Biochemist: The target is a response regulator receiver protein from Desulfovibrionaceae: MPRFLVVDDSSSARRFLQGILTPLGECDMAASGMEAVLSVARAMEDGWRYDAIFMDIMMPEVDGLTACRKIREMEAAAGLDFCDISRIVVISCLSDSGHVLDAQFESGADVYLTKPVEVGAVQEVLRNLGLSGEQLIGMDGEEF

The binder starts as this nanobody, numbered sequentially along its chain: EVQLVESGGGLVQAGGSLRLSCVASGISVSRRFLAWYRQPPGNERDWVATIIGDKTRYADSVKGRFTVSRDNAKNTLYLQMNSLEPEDTATYYCWDALLDIWGQGTLVTVSS

Modelled complex:
Amino acid sequence: MPRFLVVDDSSSARRFLQGILTPLGECDMAASGMEAVLSVARAMEDGWRYDAIFMDIMMPEVDGLTACRKIREMEAAAGLDFCDISRIVVISCLSDSGHVLDAQFESGADVYLTKPVEVGAVQEVLRNLGLSGEQLIGMDGEEF
Amino acid sequence: EVQLVESGGGLVQAGGSLRLSCVASGISVSRRFLAWYRQPPGNERDWVATIIGDKTRYADSVKGRFTVSRDNAKNTLYLQMNSLEPEDTATYYCWDALLDIWGQGTLVTVSS
Repeated sequence: MPRFLVVDDSSSARRFLQGILTPLGECDMAASGMEAVLSVARAMEDGWRYDAIFMDIMMPEVDGLTACRKIREMEAAAGLDFCDISRIVVISCLSDSGHVLDAQFESGADVYLTKPVEVGAVQEVLRNLGLSGEQLIGMDGEEF
Repeated sequence: EVQLVESGGGLVQAGGSLRLSCVASGISVSRRFLAWYRQPPGNERDWVATIIGDKTRYADSVKGRFTVSRDNAKNTLYLQMNSLEPEDTATYYCWDALLDIWGQGTLVTVSS
């Protein structure tokens, strides 16, 4: 069962994504970049990781791109390779964008979505990441 | 206030052993994501070892020679270094991943 972390300082934004993600797996919430980093560190201490993290870019104090960099640093120090690290989906508003192409490269995020976030866009991202709830498609439905 | 204080460094002959300590205050070391790094003279800081919960990981260059551990009663992280080589000469730092806090470092010099 996939595990998700939704990071946004807006409670309505978190609840929206929760509604999409909860049918597919467990969904944890963070209201800030600092809370997100703490949640990831606690998961690692408990011996597991998030499969996908949905990260709003514009938050006070520790912004979403900074939180992504810290998460990648923790994963590197833990010896996690590409197969073990969390998938990170950054969410931004068009008015927030300053053409952050260099920041995208440096942040370590996997996918970028623009607000307003729509159900179909989230479902497409989840399908492309292999997290849509059909994890063994094409393997006749048997678990491994 | 959260602090990490390393100690136990010094001069040792090649083939010798040292145990470094990192005493924590303001946090518990129990099950915590902690690591050792080292900075050789004139070089960048390199990862050495990590302990998370009950799991440990080591850089290839120290695997089999170094052991990271913790003593929850003393709130202390240890690095046991055996079969030391001149290439192990560095300032050793402990790191708390959660808060991104470093100790001041302790110098280890391995003479041939």

What is the site like?

Structural biologist: It is mostly helical. Target Met34, Val37, Leu38, Ala41, Met44, Met74, Ala77 and Ala78 offer nonpolar surface, alongside charged Arg42, Glu45, Asp46, Lys70 and Glu73, with Gly79 in a loop. All structures and outcomes here are computed, and none has experimental support.

Biochemist: Is the nanobody change Arg32→Ser, in CDR1, enhancing, neutral or detrimental?

Structural biologist: Detrimental, by prediction. It trades a long, positive side chain for a small polar one. Neither version is placed reliably on the target, so contacts cannot say why. The start remains the working design.

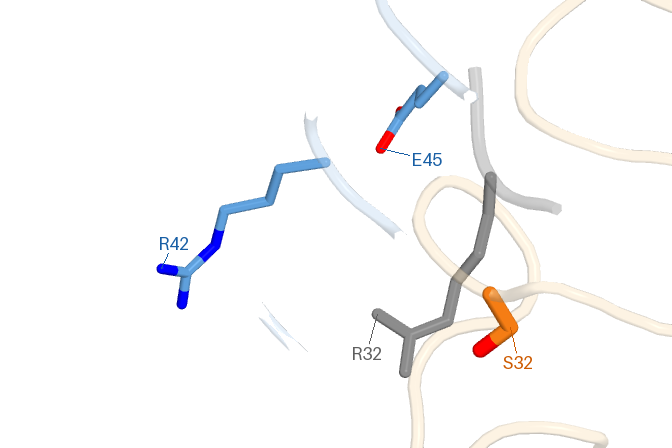
Arg32→Ser with target Arg42 and Glu45, showing the old side chain in gray, the new in orange and target residues in blue. Dashes in these pictures mark polar contacts in a single prediction; the description keeps to bonds found in a majority of the models.

Biochemist: Does Arg32→His + Asp100→Tyr, spanning CDR1 and CDR3, tighten or loosen the modelled complex?

Structural biologist: It loosens it. Two charges give way to rings, but the binding position stays uncertain and I cannot separate their effects.

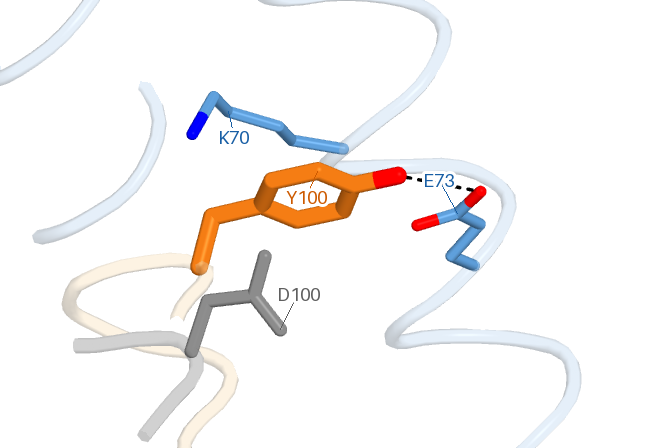
Asp100→Tyr with target Lys70 and Glu73.

Biochemist: Would Phe33→Lys + Arg57→Val, in CDR1 and CDR2, be a stronger or weaker candidate?

Structural biologist: Weaker, the model suggests. One loop gains a positive charge and the other loses one, with no dependable contacts to interpret.

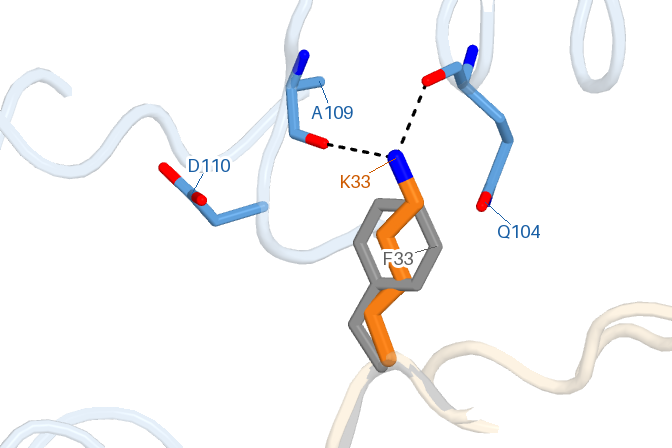
Phe33→Lys with target Gln104, Ala109 and Asp110, the old binder overlaid on the new pose.

Biochemist: Would Phe33→Ile hurt binding?

Structural biologist: No real effect is predicted. Isoleucine keeps the position hydrophobic, but docking remains unresolved, and Phe33 stays.

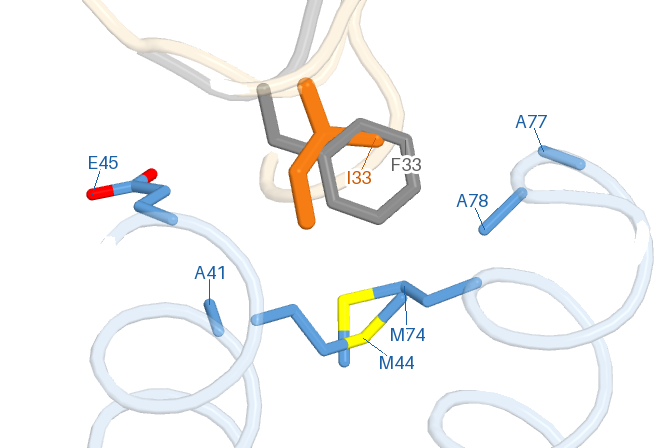
Phe33→Ile with target Ala41, Met44, Glu45, Met74, Ala77 and Ala78.

Biochemist: Would Phe33→Ala + Thr50→Ile make the binder better?

Structural biologist: Probably not; it is computed to be worse. CDR1 loses a ring and CDR2 a hydroxyl, and no trustworthy placement shows which matters.

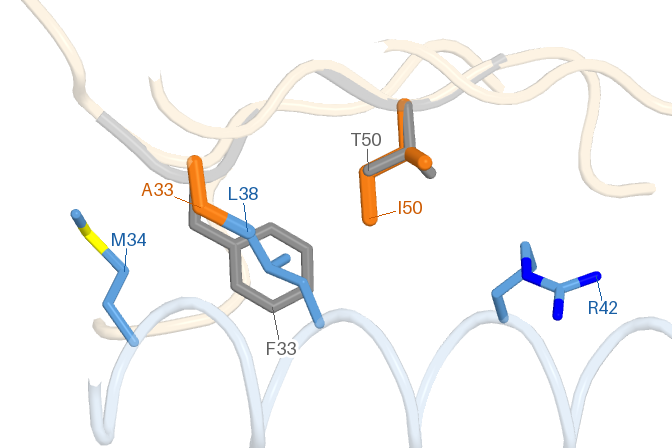
Phe33→Ala + Thr50→Ile with target Met34, Leu38 and Arg42, the old binder overlaid on the new pose.

Biochemist: What does Arg32→His alone do to target engagement?

Structural biologist: Weaker engagement is expected, for no clear structural reason. Histidine may therefore account for the earlier paired loss, leaving the effect of Tyr100 open.

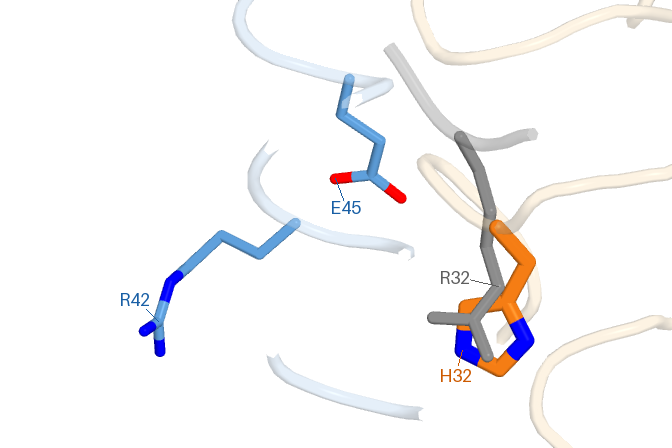
Arg32→His with target Arg42 and Glu45.

Biochemist: How would you classify Gly53→Leu + Leu98→Tyr?

Structural biologist: As detrimental in the model. It adds bulk to both CDR2 and CDR3 without settling where the nanobody sits.

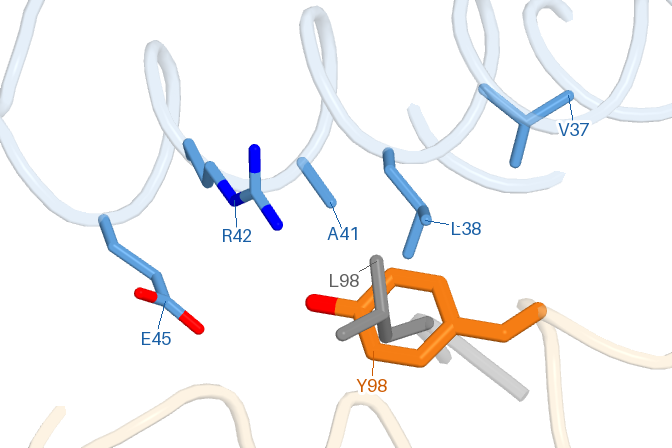
Leu98→Tyr with target Val37, Leu38, Ala41, Arg42 and Glu45.

Biochemist: Is the complex tighter or looser with Phe33→Tyr + Arg57→Leu?

Structural biologist: Looser, as modelled. A hydroxyl is added and a charge removed, but the geometry is too uncertain to blame either.

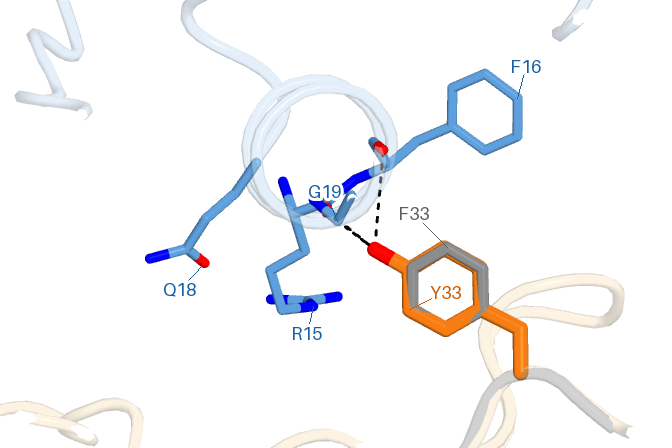
Phe33→Tyr with target Arg15, Phe16, Gln18 and Gly19, the old binder overlaid on the new pose.

Biochemist: Is Arg31→Thr + Phe33→Asp a stronger or weaker candidate?

Structural biologist: It is predicted to be weaker. CDR1 becomes more negative, which might suit this site's acidic residues poorly, though no reliable contacts support that.

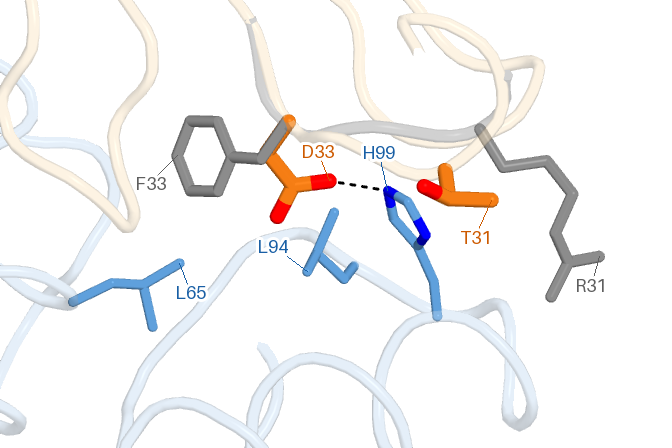
Arg31→Thr + Phe33→Asp with target Leu65, Leu94 and His99, the old binder overlaid on the new pose.

Biochemist: Would Phe33→Tyr hurt by itself?

Structural biologist: Yes, it is predicted to. Since isoleucine is tolerated, polarity here may be unwelcome, but that is inference without a settled structure. The working design is still the start.

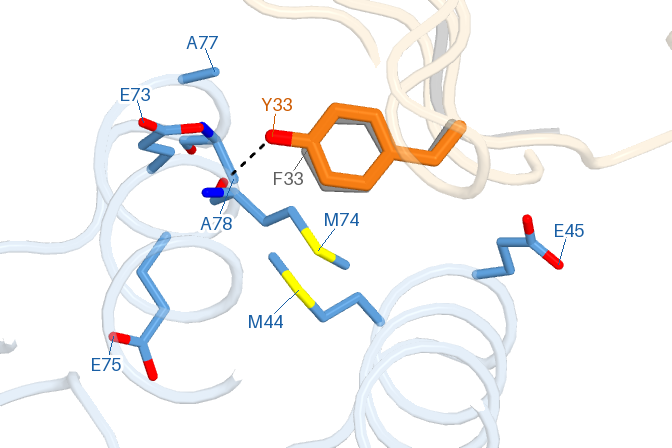
Phe33→Tyr with target Met44, Glu45, Glu73, Met74 and Ala78.

Biochemist: Would Asp100→Trp improve the binder?

Structural biologist: Yes, greatly, according to the prediction. The nanobody now docks convincingly, with Trp100 in CDR3 resting against target Val37, Lys70, Glu73 and Met74. Its broad ring can cover both hydrophobic residues and the carbon stems of the charged ones, whereas aspartate would bring a negative charge near Glu73. That plausibly anchors the complex. This becomes the working design.

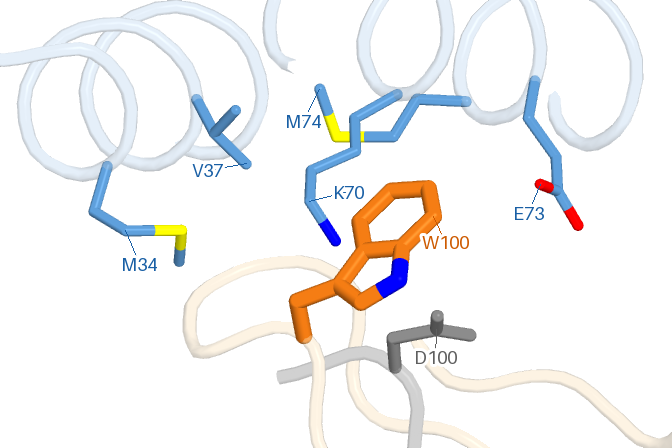
Asp100→Trp with target Met34, Val37, Lys70, Glu73 and Met74.

Biochemist: What follows for engagement from Gly53→Asn?

Structural biologist: Stronger engagement is predicted. Glycine at this CDR2 position makes no consistent contact, while asparagine just grazes target Glu45. A polar amide suits that neighbor, though so light a touch hardly explains the gain. Asn53 joins Trp100 in the working design.

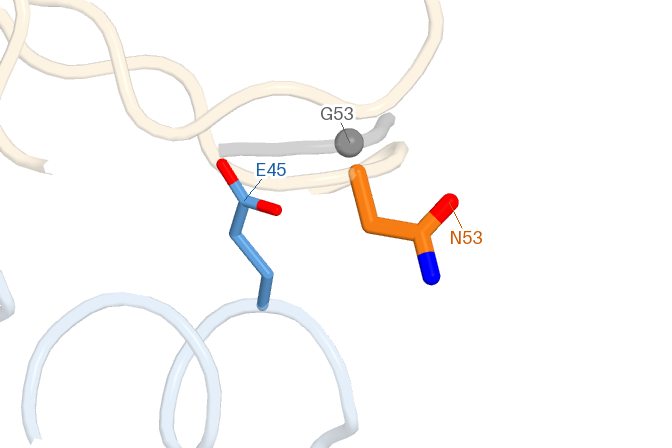
Gly53→Asn with target Glu45.

Biochemist: Is Phe33→Met + Leu98→Met enhancing, neutral or detrimental?

Structural biologist: Severely detrimental in the model, which can no longer place the binder reliably. In the working design, Phe33 nestles among target Ala41, Met44, Glu45, Met74, Ala77 and Ala78, with a backbone hydrogen bond to Glu45. Leu98 lies against target Leu38, Ala41 and Glu45. Flexible methionines may fill these spaces poorly, but either change could be responsible. Neither is kept.

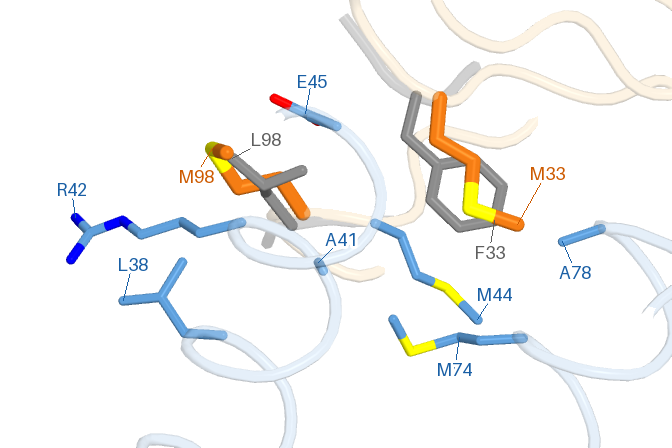
Phe33→Met + Leu98→Met with target Leu38, Ala41, Met44, Glu45, Met74 and Ala78.

Biochemist: Does Thr50→Asp + Leu98→Trp tighten or loosen things?

Structural biologist: It loosens the modelled complex drastically, and the defined docking is lost. Thr50 normally touches target Ala77 and hydrogen-bonds to its backbone. Aspartate may bury a charge there, or tryptophan may crowd the helix where Leu98 sits. The working design stands.

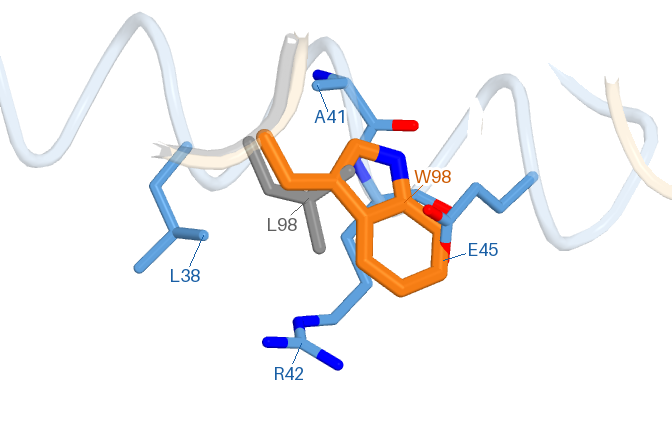
Leu98→Trp with target Leu38, Ala41, Arg42 and Glu45, the variant overlaid on the earlier design's pose.

Biochemist: Would Arg57→His + Leu98→Pro be a stronger or weaker candidate?

Structural biologist: Stronger, by prediction. Arg57 leans on target Gly79, whereas His57 sits against Ala78 and hydrogen-bonds to its backbone. Pro98 keeps only the Ala41 contact, but may stiffen CDR3. Elsewhere, binder Arg31 gains a salt bridge with target Asp46 and a hydrogen bond to the Glu45 backbone, while binder Arg32 comes close to target Arg42, a possible repulsion. Neither change can take sole credit, and both are kept.

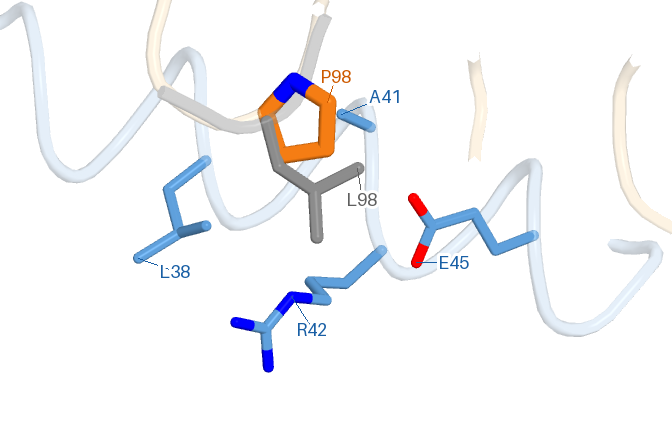
Leu98→Pro with target Leu38, Ala41, Arg42 and Glu45.

Biochemist: Which design is best overall?

Structural biologist: That one, carrying Gly53→Asn + Arg57→His + Leu98→Pro + Asp100→Trp. It is predicted to bind far better than the start, with a well-defined interface: EVQLVESGGGLVQAGGSLRLSCVASGISVSRRFLAWYRQPPGNERDWVATIINDKTHYADSVKGRFTVSRDNAKNTLYLQMNSLEPEDTATYYCWDAPLWIWGQGTLVTVSS

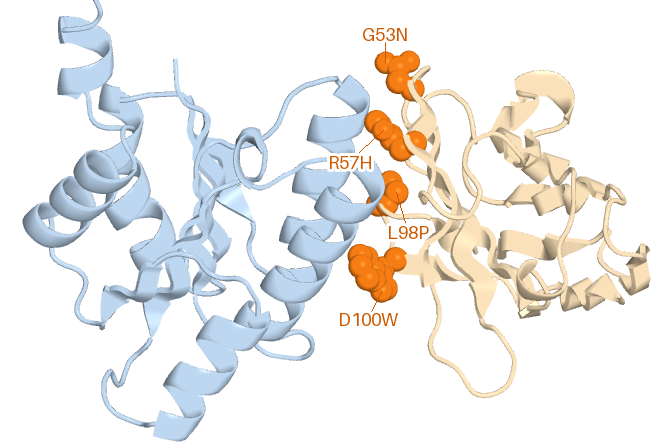
The final complex, with the target pale blue, the binder pale orange and side chains differing from the start as orange spheres.

Biochemist: So what does this target want from a binder?

Structural biologist: The predictions favor a hydrophobic center with polar contacts around it. Binder Trp100 gives the clearest gain, joining Trp95 and Ala97 around target Met74. Phe33 covers the patch between target Ala41 and Ala78, helped by Ile52, while compact Pro98 meets Ala41 and framework Trp47 meets Ala77.

Around these, they favor hydrogen bonds to the target backbone: Thr50 to Ala77, His57 to Ala78, and Asn53 and Arg31 to Glu45. Binder Arg31 also pairs with target Asp46, and framework Tyr37 hydrogen-bonds to target Glu73.

They argue against aspartate at binder position 100, tyrosine at 33, and serine or histidine at 32, despite Arg32's positive neighbor. Charge at 33 or 50 and large rings at 98 also look risky, though those appear only in paired changes.